Engineer: A glutamate sits on one strand of this site on Vibrio peptide chain release factor A, offering both a charge and backbone hydrogen bonds. The binder is an antibody Fv.

The target sequence, possibly a single domain, is: MSAVEQRRQFYRLKYPRRAMPSVRFSQERFRVSELSEGGMRIVMNGFTNLQVGTEMKGLLSLHNGCEIAVEGTVLRFAGEEVVIQFDKGPSFKHMVDEQRNIRNNYPIYFERVRSGIYDSN

The starting design is: VH: EVQLVQSGAEVKKPGSSVKVSCKASGGKLKSYAISWVRQAPGQGLEWMGGIFRGLKYKNYAQKFQGRVTITADESTSTAYMELSSLRSEDTAVYYCARWRQSLNKTRISWGQGTLVTVSS VL: NFMLTQPHSVSESPGKTVTISCTRSSGNISKNMQYWYQQRPGSAPTTVIYRRSERPSGVPDRFSGSIDSSSNSASLTISGLKTEDEADYYCQSNEGYKFHWVFGGGTKLTVL

A model of the two together, with the target as the first chain:
């Protein structure tokens, strides 16, 4: 929990690779590996013009069919992932619905993450 | 249309400190950085450091580490650069610059500059 | 930890085209932001190129920026030179993804 995430009180949903939602910023699509009310991690897709402080406004496509507006700023880089701090992100209800989707459709994965198996990686 | 207005010229003695202010008008608080750049007489531009107010992020050039302090007051939209232990070679015009970037746009606006003269 | 190298001066006649180079000593210039500033005597810098090749509003289209990955360099090209283009020009880039600026040494453009 050492990262630069500002809101440690928000639940953070880590997605299995096969179920990563998509976020579209301008003309670019990114896969979302982790989501919370306060931020997200996106997987970089090659030649992007990102640095610390880059503002990003876009549309996040959730598993329940909702497409929500998100606004945030690049906080840091972690390998091939980018950590975004939200100014405008998913609500608590959006997060509950996303968690339920992963629990229902990826129960073995969900249990492994909850038991801490992925925290060692 | 962001305007950056800096504090007035200063004359300082060696060994003292100077604090230059940079007030931004029309800007949003968390989406931009203030960068500080100086230019000695007849010389080029030299980056000193910068601050992102909304990210709690600061970075300084190695040359100035330990002598420079950059701060910001969100309530007044004002950034400050303080340089301590002044020497004659710190005589320069000190500029602030506002940096803001999205995926397809960048905006950089410059203050008018503040002359700091360090002399005995 | 890198340097940007510019020629000390360039000159050219009105109406002609000049190119000012900016070579990055290490790292990949194409993976970093690249900026160009114009500074007239006694004035603050103004931005003439953002993000490699983007022109701010109000900058004439005769100013253009480009990147050459093979030589690890950027170029500012000014066509149709005018006497008001006589100024110092600085390139600037960042170090990796960080907010950390590095300036070139500057190029004095003389329009004869």
């Amino acid at each position: 929990m050492s990262a630069v995430e500002q809101r440690r009180q928000f639940y953070r949903l880590k997605y299995p690779r096969r179920a990563m939602p998509s976020v579209r910023f301008s003309q670019e699509r990114f896969r979302v590996s982790e989501l919370s009310e306060g931020g997200m991690r996106i997987v970089m897709n090659g030649f992007t013009n990102l640095q610390v402080g880059t503002e990003m406004k876009g549309l996040l496509s959730l598993h329940n069919g909702c497409e929500i507006a998100v606004e945030g700023t690049v906080l840091r880089f972690a390998g091939e992932e980018v950590v975004i701090q939200f100014d405008k992100g998913p609500s608590f209800k959006h997060m509950v619905d996303e968690q339920r989707n992963i629990r229902n459709n990826y129960p073995i994965y969900f249990e492994r993450v909850r038991s801490g198996i992925y925290d060692s990686n | 249309e962001v305007q950056l207005v800096q504090s007035g010229a200063e004359v300082k003695k060696p060994g003292s400190s100077v604090k230059v202010s940079c007030k931004a008008s029309g800007g949003k608080l968390k989406s931009y950085a203030i960068s500080w750049v100086r230019q000695a007489p007849g010389q080029g531009l030299e980056w000193m450091g910068g601050i992102f107010r909304g990210l709690k992020y600061k970075n300084y050039a190695q040359k100035f580490q330990g002598r420079v302090t950059i701060t910001a007051d969100e309530s007044t939209s004002t950034a400050y650069m303080e340089l301590s232990s002044l020497r004659s070679e710190d005589t320069a015009v000190y500029y602030c610059a506002r940096w803001r970037q999205s995926l397809n746009k960048t905006r950089i606006s410059w203050g008018q500059g503040t002359l700091v003269t360090v002399s005995s | 930890n890198f340097m940007l190298t510019q020629p000390h001066s360039v000159s050219e006649s009105p109406g002609k085209t000049v190119t000012i180079s900016c070579t990055r000593s290490s790292g990949n210039i194409s993976k970093n932001m690249q900026y160009w500033y114009q500074q007239r005597p006694g004035s603050a810098p103004t931005t003439v190129i953002y993000r490699r090749s983007e022109r701010p509003s109000g900058v004439p289209d005769r100013f253009s920026g480009s990147i050459d990955s093979s030589s690890n360099s950027a170029s500012l090209t000014i066509s149709g030179l005018k006497t008001e283009d006589e100024a110092d020009y600085y390139c600037q880039s960042n170090e990796g993804y960080k907010f950390h600026w590095v300036f070139g040494g500057g190029t004095k453009l003389t329009v004869l």

Analyst: That is target Glu55, numbering sequentially along each chain, with no antibody scheme. All structures and binding effects here come from a prediction model, not from measurement. Each candidate is compared with the reference, the best design so far.

Engineer: VH Arg100, in CDR-H3, lies against target Glu55 and forms a salt bridge with it. If the reference acquires Arg100 to Thr, which way does binding move?

Analyst: Sharply downward, the prediction says. No reliable pose emerges, so there are no new contacts to interpret. Threonine is short and neutral, and losing the charge pair is the likely cause.

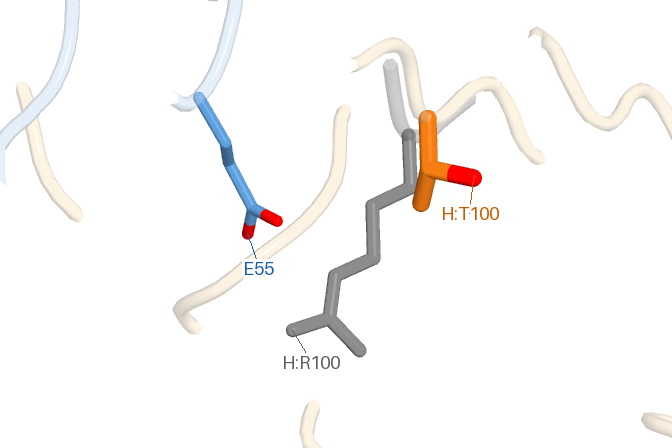
VH Arg100 to Thr beside target Glu55, with the old side chain gray, the new one orange and target residues blue. Here and below, any dashes link polar atoms that lie close in one sampled model; the text counts only contacts that most of the models share.

Engineer: VH Ser102, in the same loop, only grazes target Thr54 and Glu55. Does binding get better or worse with Ser102 to Gly?

Analyst: Much worse, by prediction, and the binder cannot be placed with confidence. Since serine touches so little, glycine may do its harm by loosening the loop.

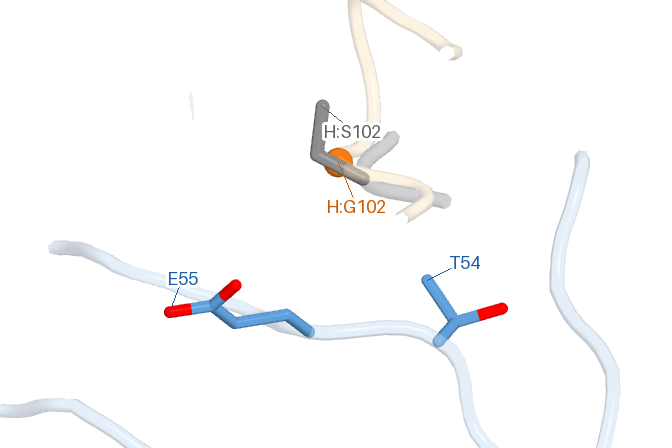
VH Ser102 to Gly, with target Thr54 and Glu55.

Engineer: VL Tyr97, in CDR-L3, rests on target Phe77 and shares a backbone hydrogen bond with target Val52. Does Tyr97 to Ser make the binder stick better?

Analyst: No, predicted binding stays roughly where it is. Serine still meets Phe77 but loses the backbone bond. VL Asn94 gains a hydrogen bond to target Gln51, which may compensate.

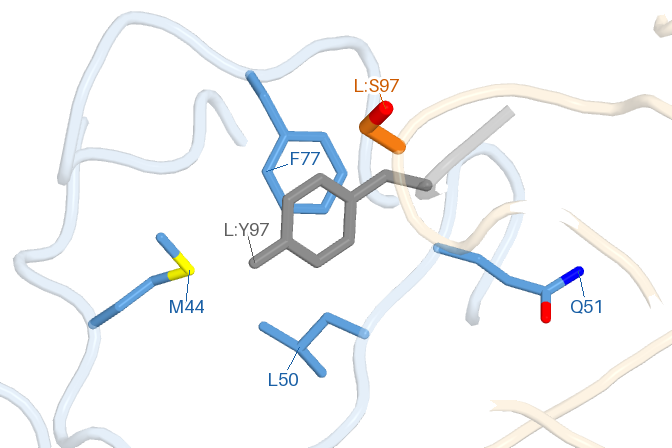
VL Tyr97 to Ser, with target Met44, Leu50, Gln51 and Phe77.

Engineer: Back at VH Ser102, with its faint touch on target Thr54 and Glu55, would I regret ordering Ser102 to Thr?

Analyst: No, it improves predicted binding, and this candidate becomes the reference. The contacts stay just as faint, so they don't explain the gain. Perhaps the small, branched threonine steadies a loop that glycine loosens.

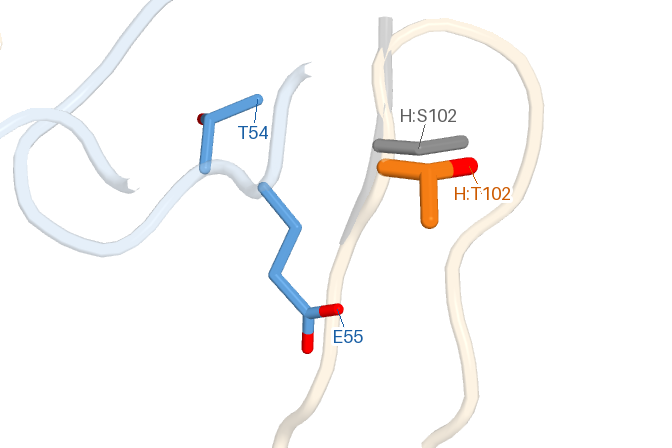
VH Ser102 to Thr, with target Thr54 and Glu55.

Engineer: In this reference, VL Tyr97 lies against target Met44 and Phe77 and keeps its backbone bond to Val52. Is Tyr97 to Ser enhancing, neutral or detrimental here?

Analyst: Neutral in the model. Only the Phe77 contact survives, which suggests that both the ring and that backbone bond are dispensable.

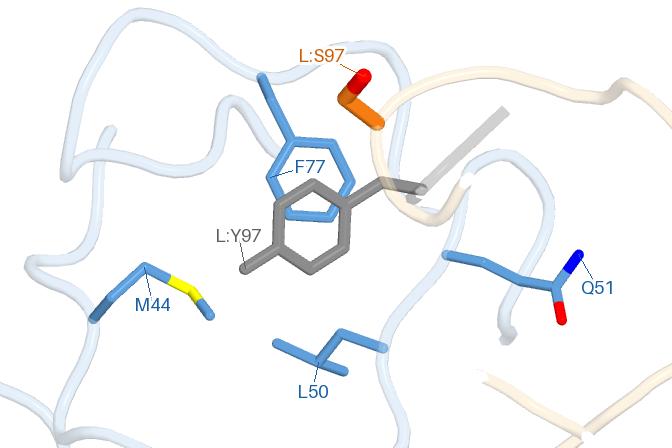
VL Tyr97 to Ser, shown with target Met44, Leu50, Gln51 and Phe77.

Engineer: VH Gln101, in CDR-H3, hydrogen-bonds to target Thr54 and pairs backbone to backbone with Glu55. Does Gln101 to Val tend to improve or spoil binding?

Analyst: It is predicted to spoil it badly. Valine keeps the backbone pairing and sits against target Gln51 and Thr54, but the hydrogen bond to Thr54 goes. VH Trp99 loses contact with target Gly53, while VH Tyr57 picks up target Leu75. Nonpolar contact apparently cannot replace the polar bond.

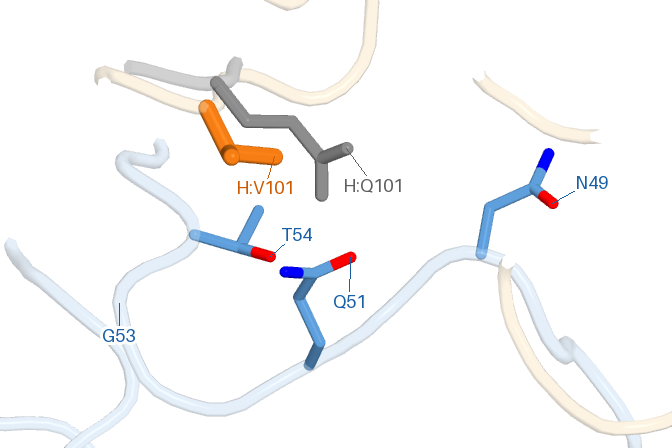
VH Gln101 to Val, with target Asn49, Gln51, Gly53 and Thr54.

Engineer: VH Tyr57, in CDR-H2, leans on target Val52. Suppose the reference takes Tyr57 to Ile: where does binding go?

Analyst: Probably nowhere; the prediction stays flat. Isoleucine only brushes target Val52 and Leu75, and VL Tyr97 loses its backbone bond to Val52. New hydrogen bonds may offset that: VL Tyr35 and Asn94 reach target Gln51, and VL Arg52 reaches the backbone of target Thr48.

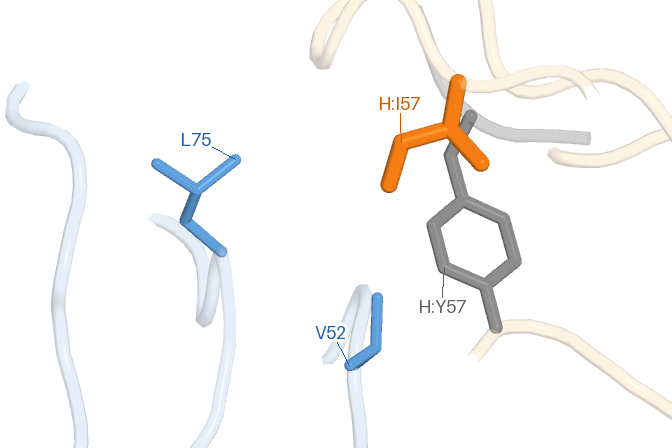
VH Tyr57 to Ile, with target Val52 and Leu75.

Engineer: VH Thr102 skims target Thr54 and Glu55. Is binding better or worse with Thr102 to Arg?

Analyst: Far worse, as modelled. Arginine forms a salt bridge with Glu55, but also brings its positive charge near target Lys57. Repulsion, or too much bulk for this loop position, plausibly outweighs the new pair.

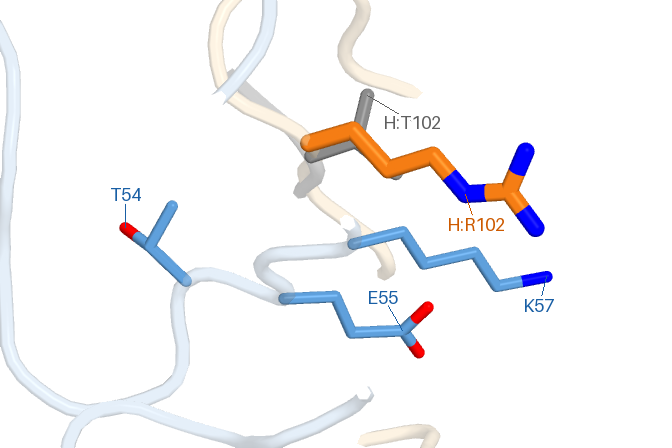
VH Thr102 to Arg, with target Thr54, Glu55 and Lys57.

Engineer: VH Gly54, in CDR-H2, has only marginal contact with target Gln85. Does Gly54 to Lys give a better grip?

Analyst: Yes, predicted binding improves, and the mutation joins VH Thr102 in the reference. Lysine hydrogen-bonds to target Thr73 and forms a salt bridge with target Asp87. Its long, positive side chain seems to find partners beyond glycine's reach.

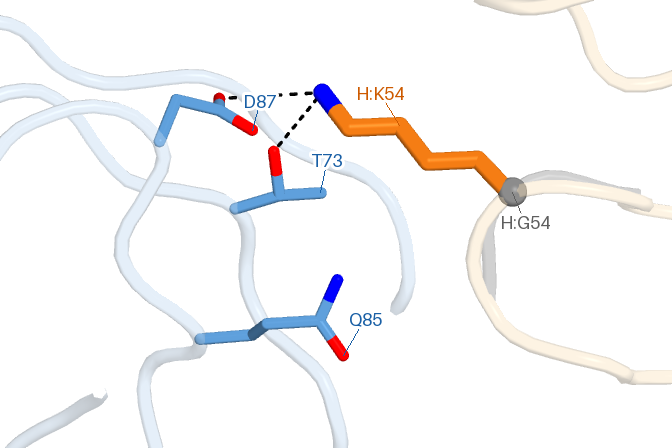
VH Gly54 to Lys, with target Thr73, Gln85 and Asp87.

Engineer: VL Ser30, in CDR-L1, just brushes target Phe47. Is Ser30 to Thr an order I'd regret?

Analyst: Not really; computed binding is about the same. Threonine grazes target Asn49 instead, and VH Lys54 settles against target Thr73. The position looks too peripheral for an extra methyl group to matter.

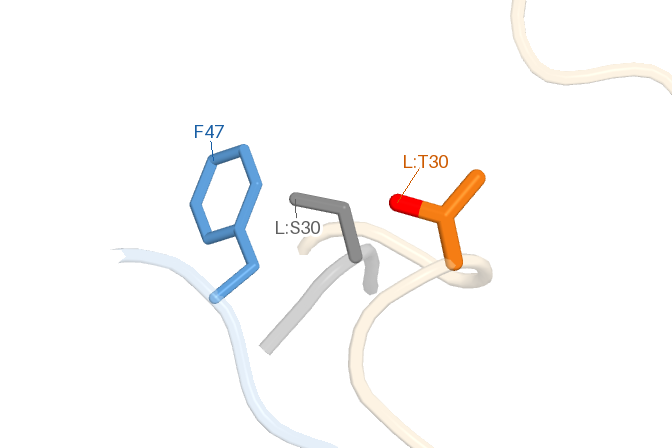
VL Ser30 to Thr, with target Phe47.

Engineer: VL Met33, also in CDR-L1, sits against target Asn49. How would you classify Met33 to Asn?

Analyst: As neutral for predicted affinity. Asparagine trades that contact for a hydrogen bond to target Gln51, apparently an even exchange on this polar loop.

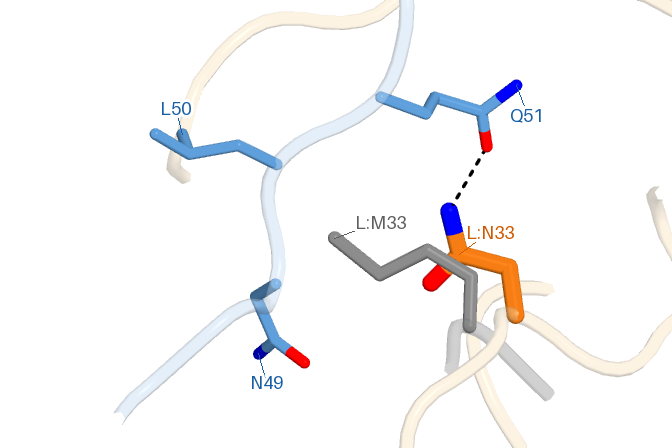
VL Met33 to Asn, with target Asn49, Leu50 and Gln51.

Engineer: VL Phe99, in CDR-L3, lightly touches target Gln51 and Val52. Does Phe99 to Tyr help or harm binding?

Analyst: It seems to do neither in the model. Tyrosine only skims Val52, and its hydroxyl finds no evident partner. Elsewhere, VH Gln101 gains contact with target Gln51, while VH Tyr57 loses target Val52.

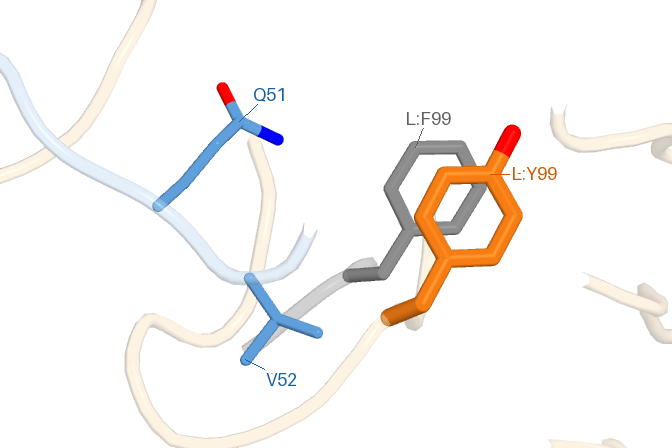
VL Phe99 to Tyr, with target Gln51 and Val52.

Engineer: VL Arg52, in CDR-L2, hydrogen-bonds to target Asn49. With Arg52 to Leu, which direction would binding take?

Analyst: It is expected to stay level. Leucine makes no lasting contact with the target, so that hydrogen bond probably contributes little.

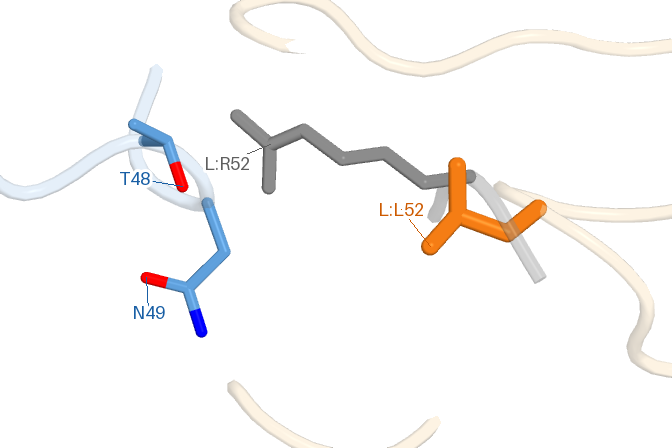
VL Arg52 to Leu, with target Thr48 and Asn49.

Engineer: Take VL Ser30 again, at the fringe of target Phe47. Is Ser30 to Tyr better or worse for binding?

Analyst: Most likely neither, by prediction. The ring makes only glancing contact with target Thr48, and seems to find no surface to settle on.

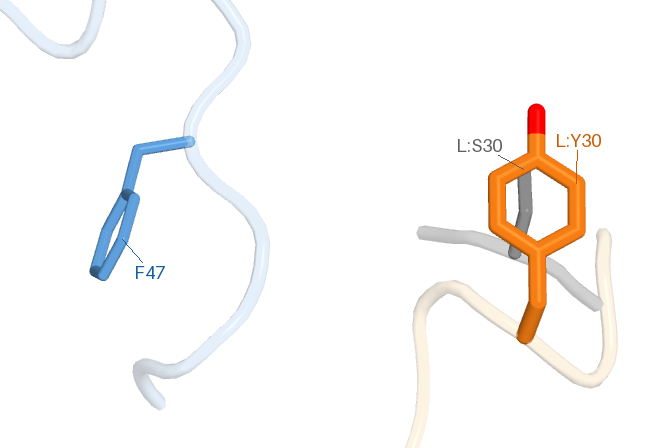
VL Ser30 to Tyr, with target Phe47.

Engineer: VL Arg52 to Asp reverses the charge of the residue bonded to target Asn49. Does the binder hold on better?

Analyst: No, modelled binding remains much the same. Aspartate has no stable target contact, while VH Lys54 nestles against target Thr73. With arginine, leucine and aspartate faring alike, charge appears unimportant here.

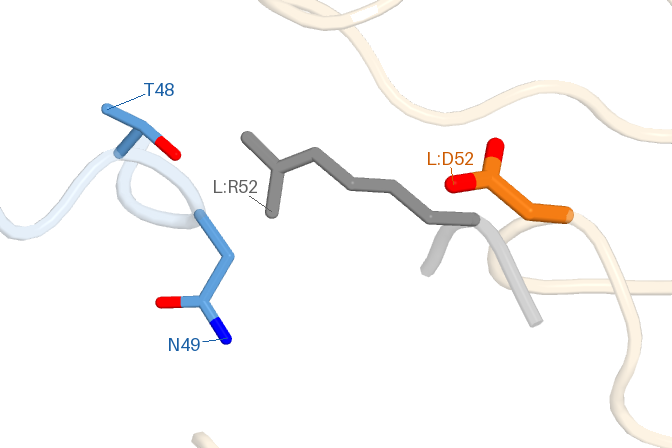
VL Arg52 to Asp, with target Thr48 and Asn49.

Engineer: VH Leu55, in CDR-H2, lies across target Thr73 and Leu75. Would I regret Leu55 to His?

Analyst: Probably; predicted binding gets worse. Histidine holds no steady contact, and the pose shifts. VH Lys54 loses its hydrogen bond to target Thr73, VH Tyr57 leaves target Val52, and VH Leu103 loses its backbone bond to target Glu55. In exchange, VH Phe52 meets Val52, and VH Arg53 touches Thr73 and hydrogen-bonds to target Gln85. Leucine likely seats the loop on a nonpolar patch that suits the more polar histidine poorly.

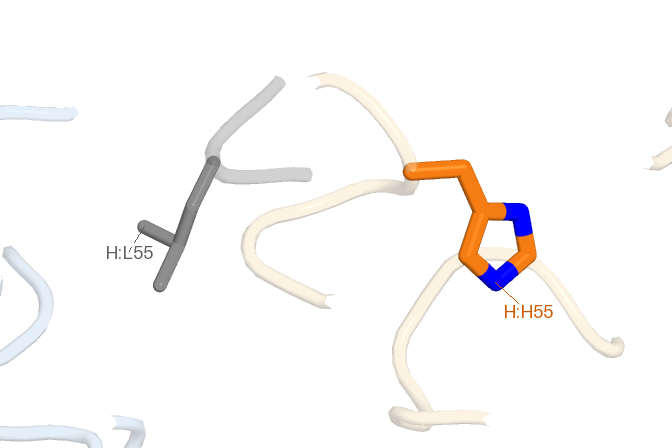
VH Leu55 to His, with the old binder laid onto the new pose and no target residue near enough to draw.

Engineer: VL Tyr97 rests on target Phe77 in the current reference. Is Tyr97 to Lys enhancing, neutral or detrimental?

Analyst: Neutral, as computed. Lysine merely brushes target Val52 and Phe77. Together with serine, that suggests this position doesn't need an aromatic ring.

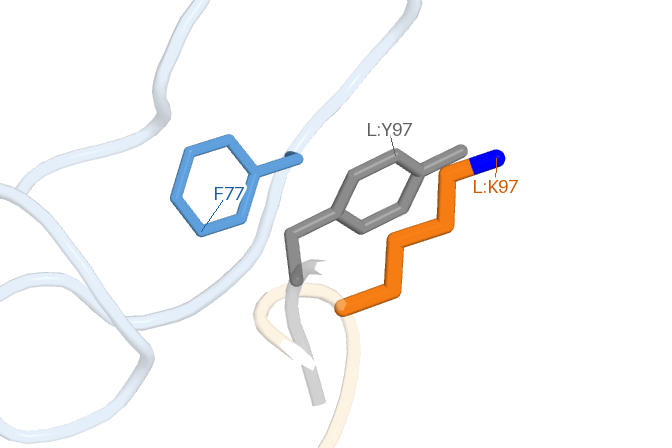
VL Tyr97 to Lys, with target Phe77.

Engineer: Which design comes out best overall?

Analyst: The one carrying VH Ser102 to Thr and VH Gly54 to Lys. Its predicted binding is far better than the starting design's, with moderate confidence in the modelled interface.

Its sequence is: VH: EVQLVQSGAEVKKPGSSVKVSCKASGGKLKSYAISWVRQAPGQGLEWMGGIFRKLKYKNYAQKFQGRVTITADESTSTAYMELSSLRSEDTAVYYCARWRQTLNKTRISWGQGTLVTVSS VL: NFMLTQPHSVSESPGKTVTISCTRSSGNISKNMQYWYQQRPGSAPTTVIYRRSERPSGVPDRFSGSIDSSSNSASLTISGLKTEDEADYYCQSNEGYKFHWVFGGGTKLTVL

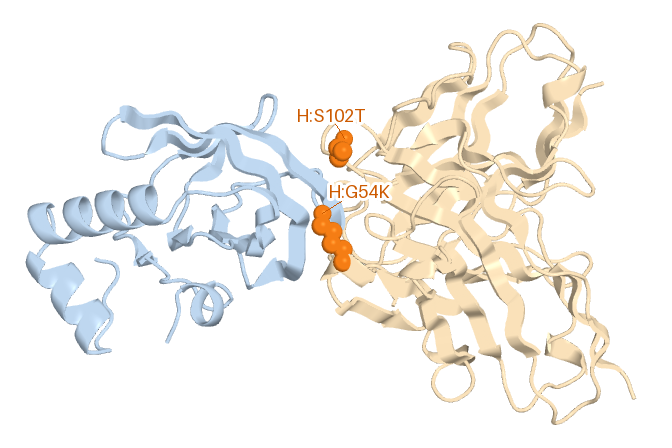
The final complex, with the target pale blue, the binder pale orange and the changed side chains, VH Lys54 and Thr102, as orange spheres.

Engineer: So what does this target want from a binder?

Analyst: The predictions favor an interface carried by two VH loops. In CDR-H3, they favor positive Arg100 against target Glu55, polar Gln101 bonding to target Thr54, and small, branched Thr102. VH Gln101 and Leu103 also pair with the backbone of Glu55, and Leu103 covers target Phe25 and Met56, though no candidate tests that leucine.

In CDR-H2, they favor long, positive Lys54 reaching target Thr73 and Asp87, next to hydrophobic Leu55 on target Thr73 and Leu75. VH position 57 and VL positions 30, 33, 52, 97 and 99 tolerate the mutations tried, without a predicted gain.

The changes to avoid are in VH: removing the charge at 100, trading the hydrogen bond at 101 for nonpolar contact, putting glycine or arginine at 102, and placing polar histidine at 55. A new salt bridge is no guarantee of better predicted binding, particularly when a like charge lies beside it.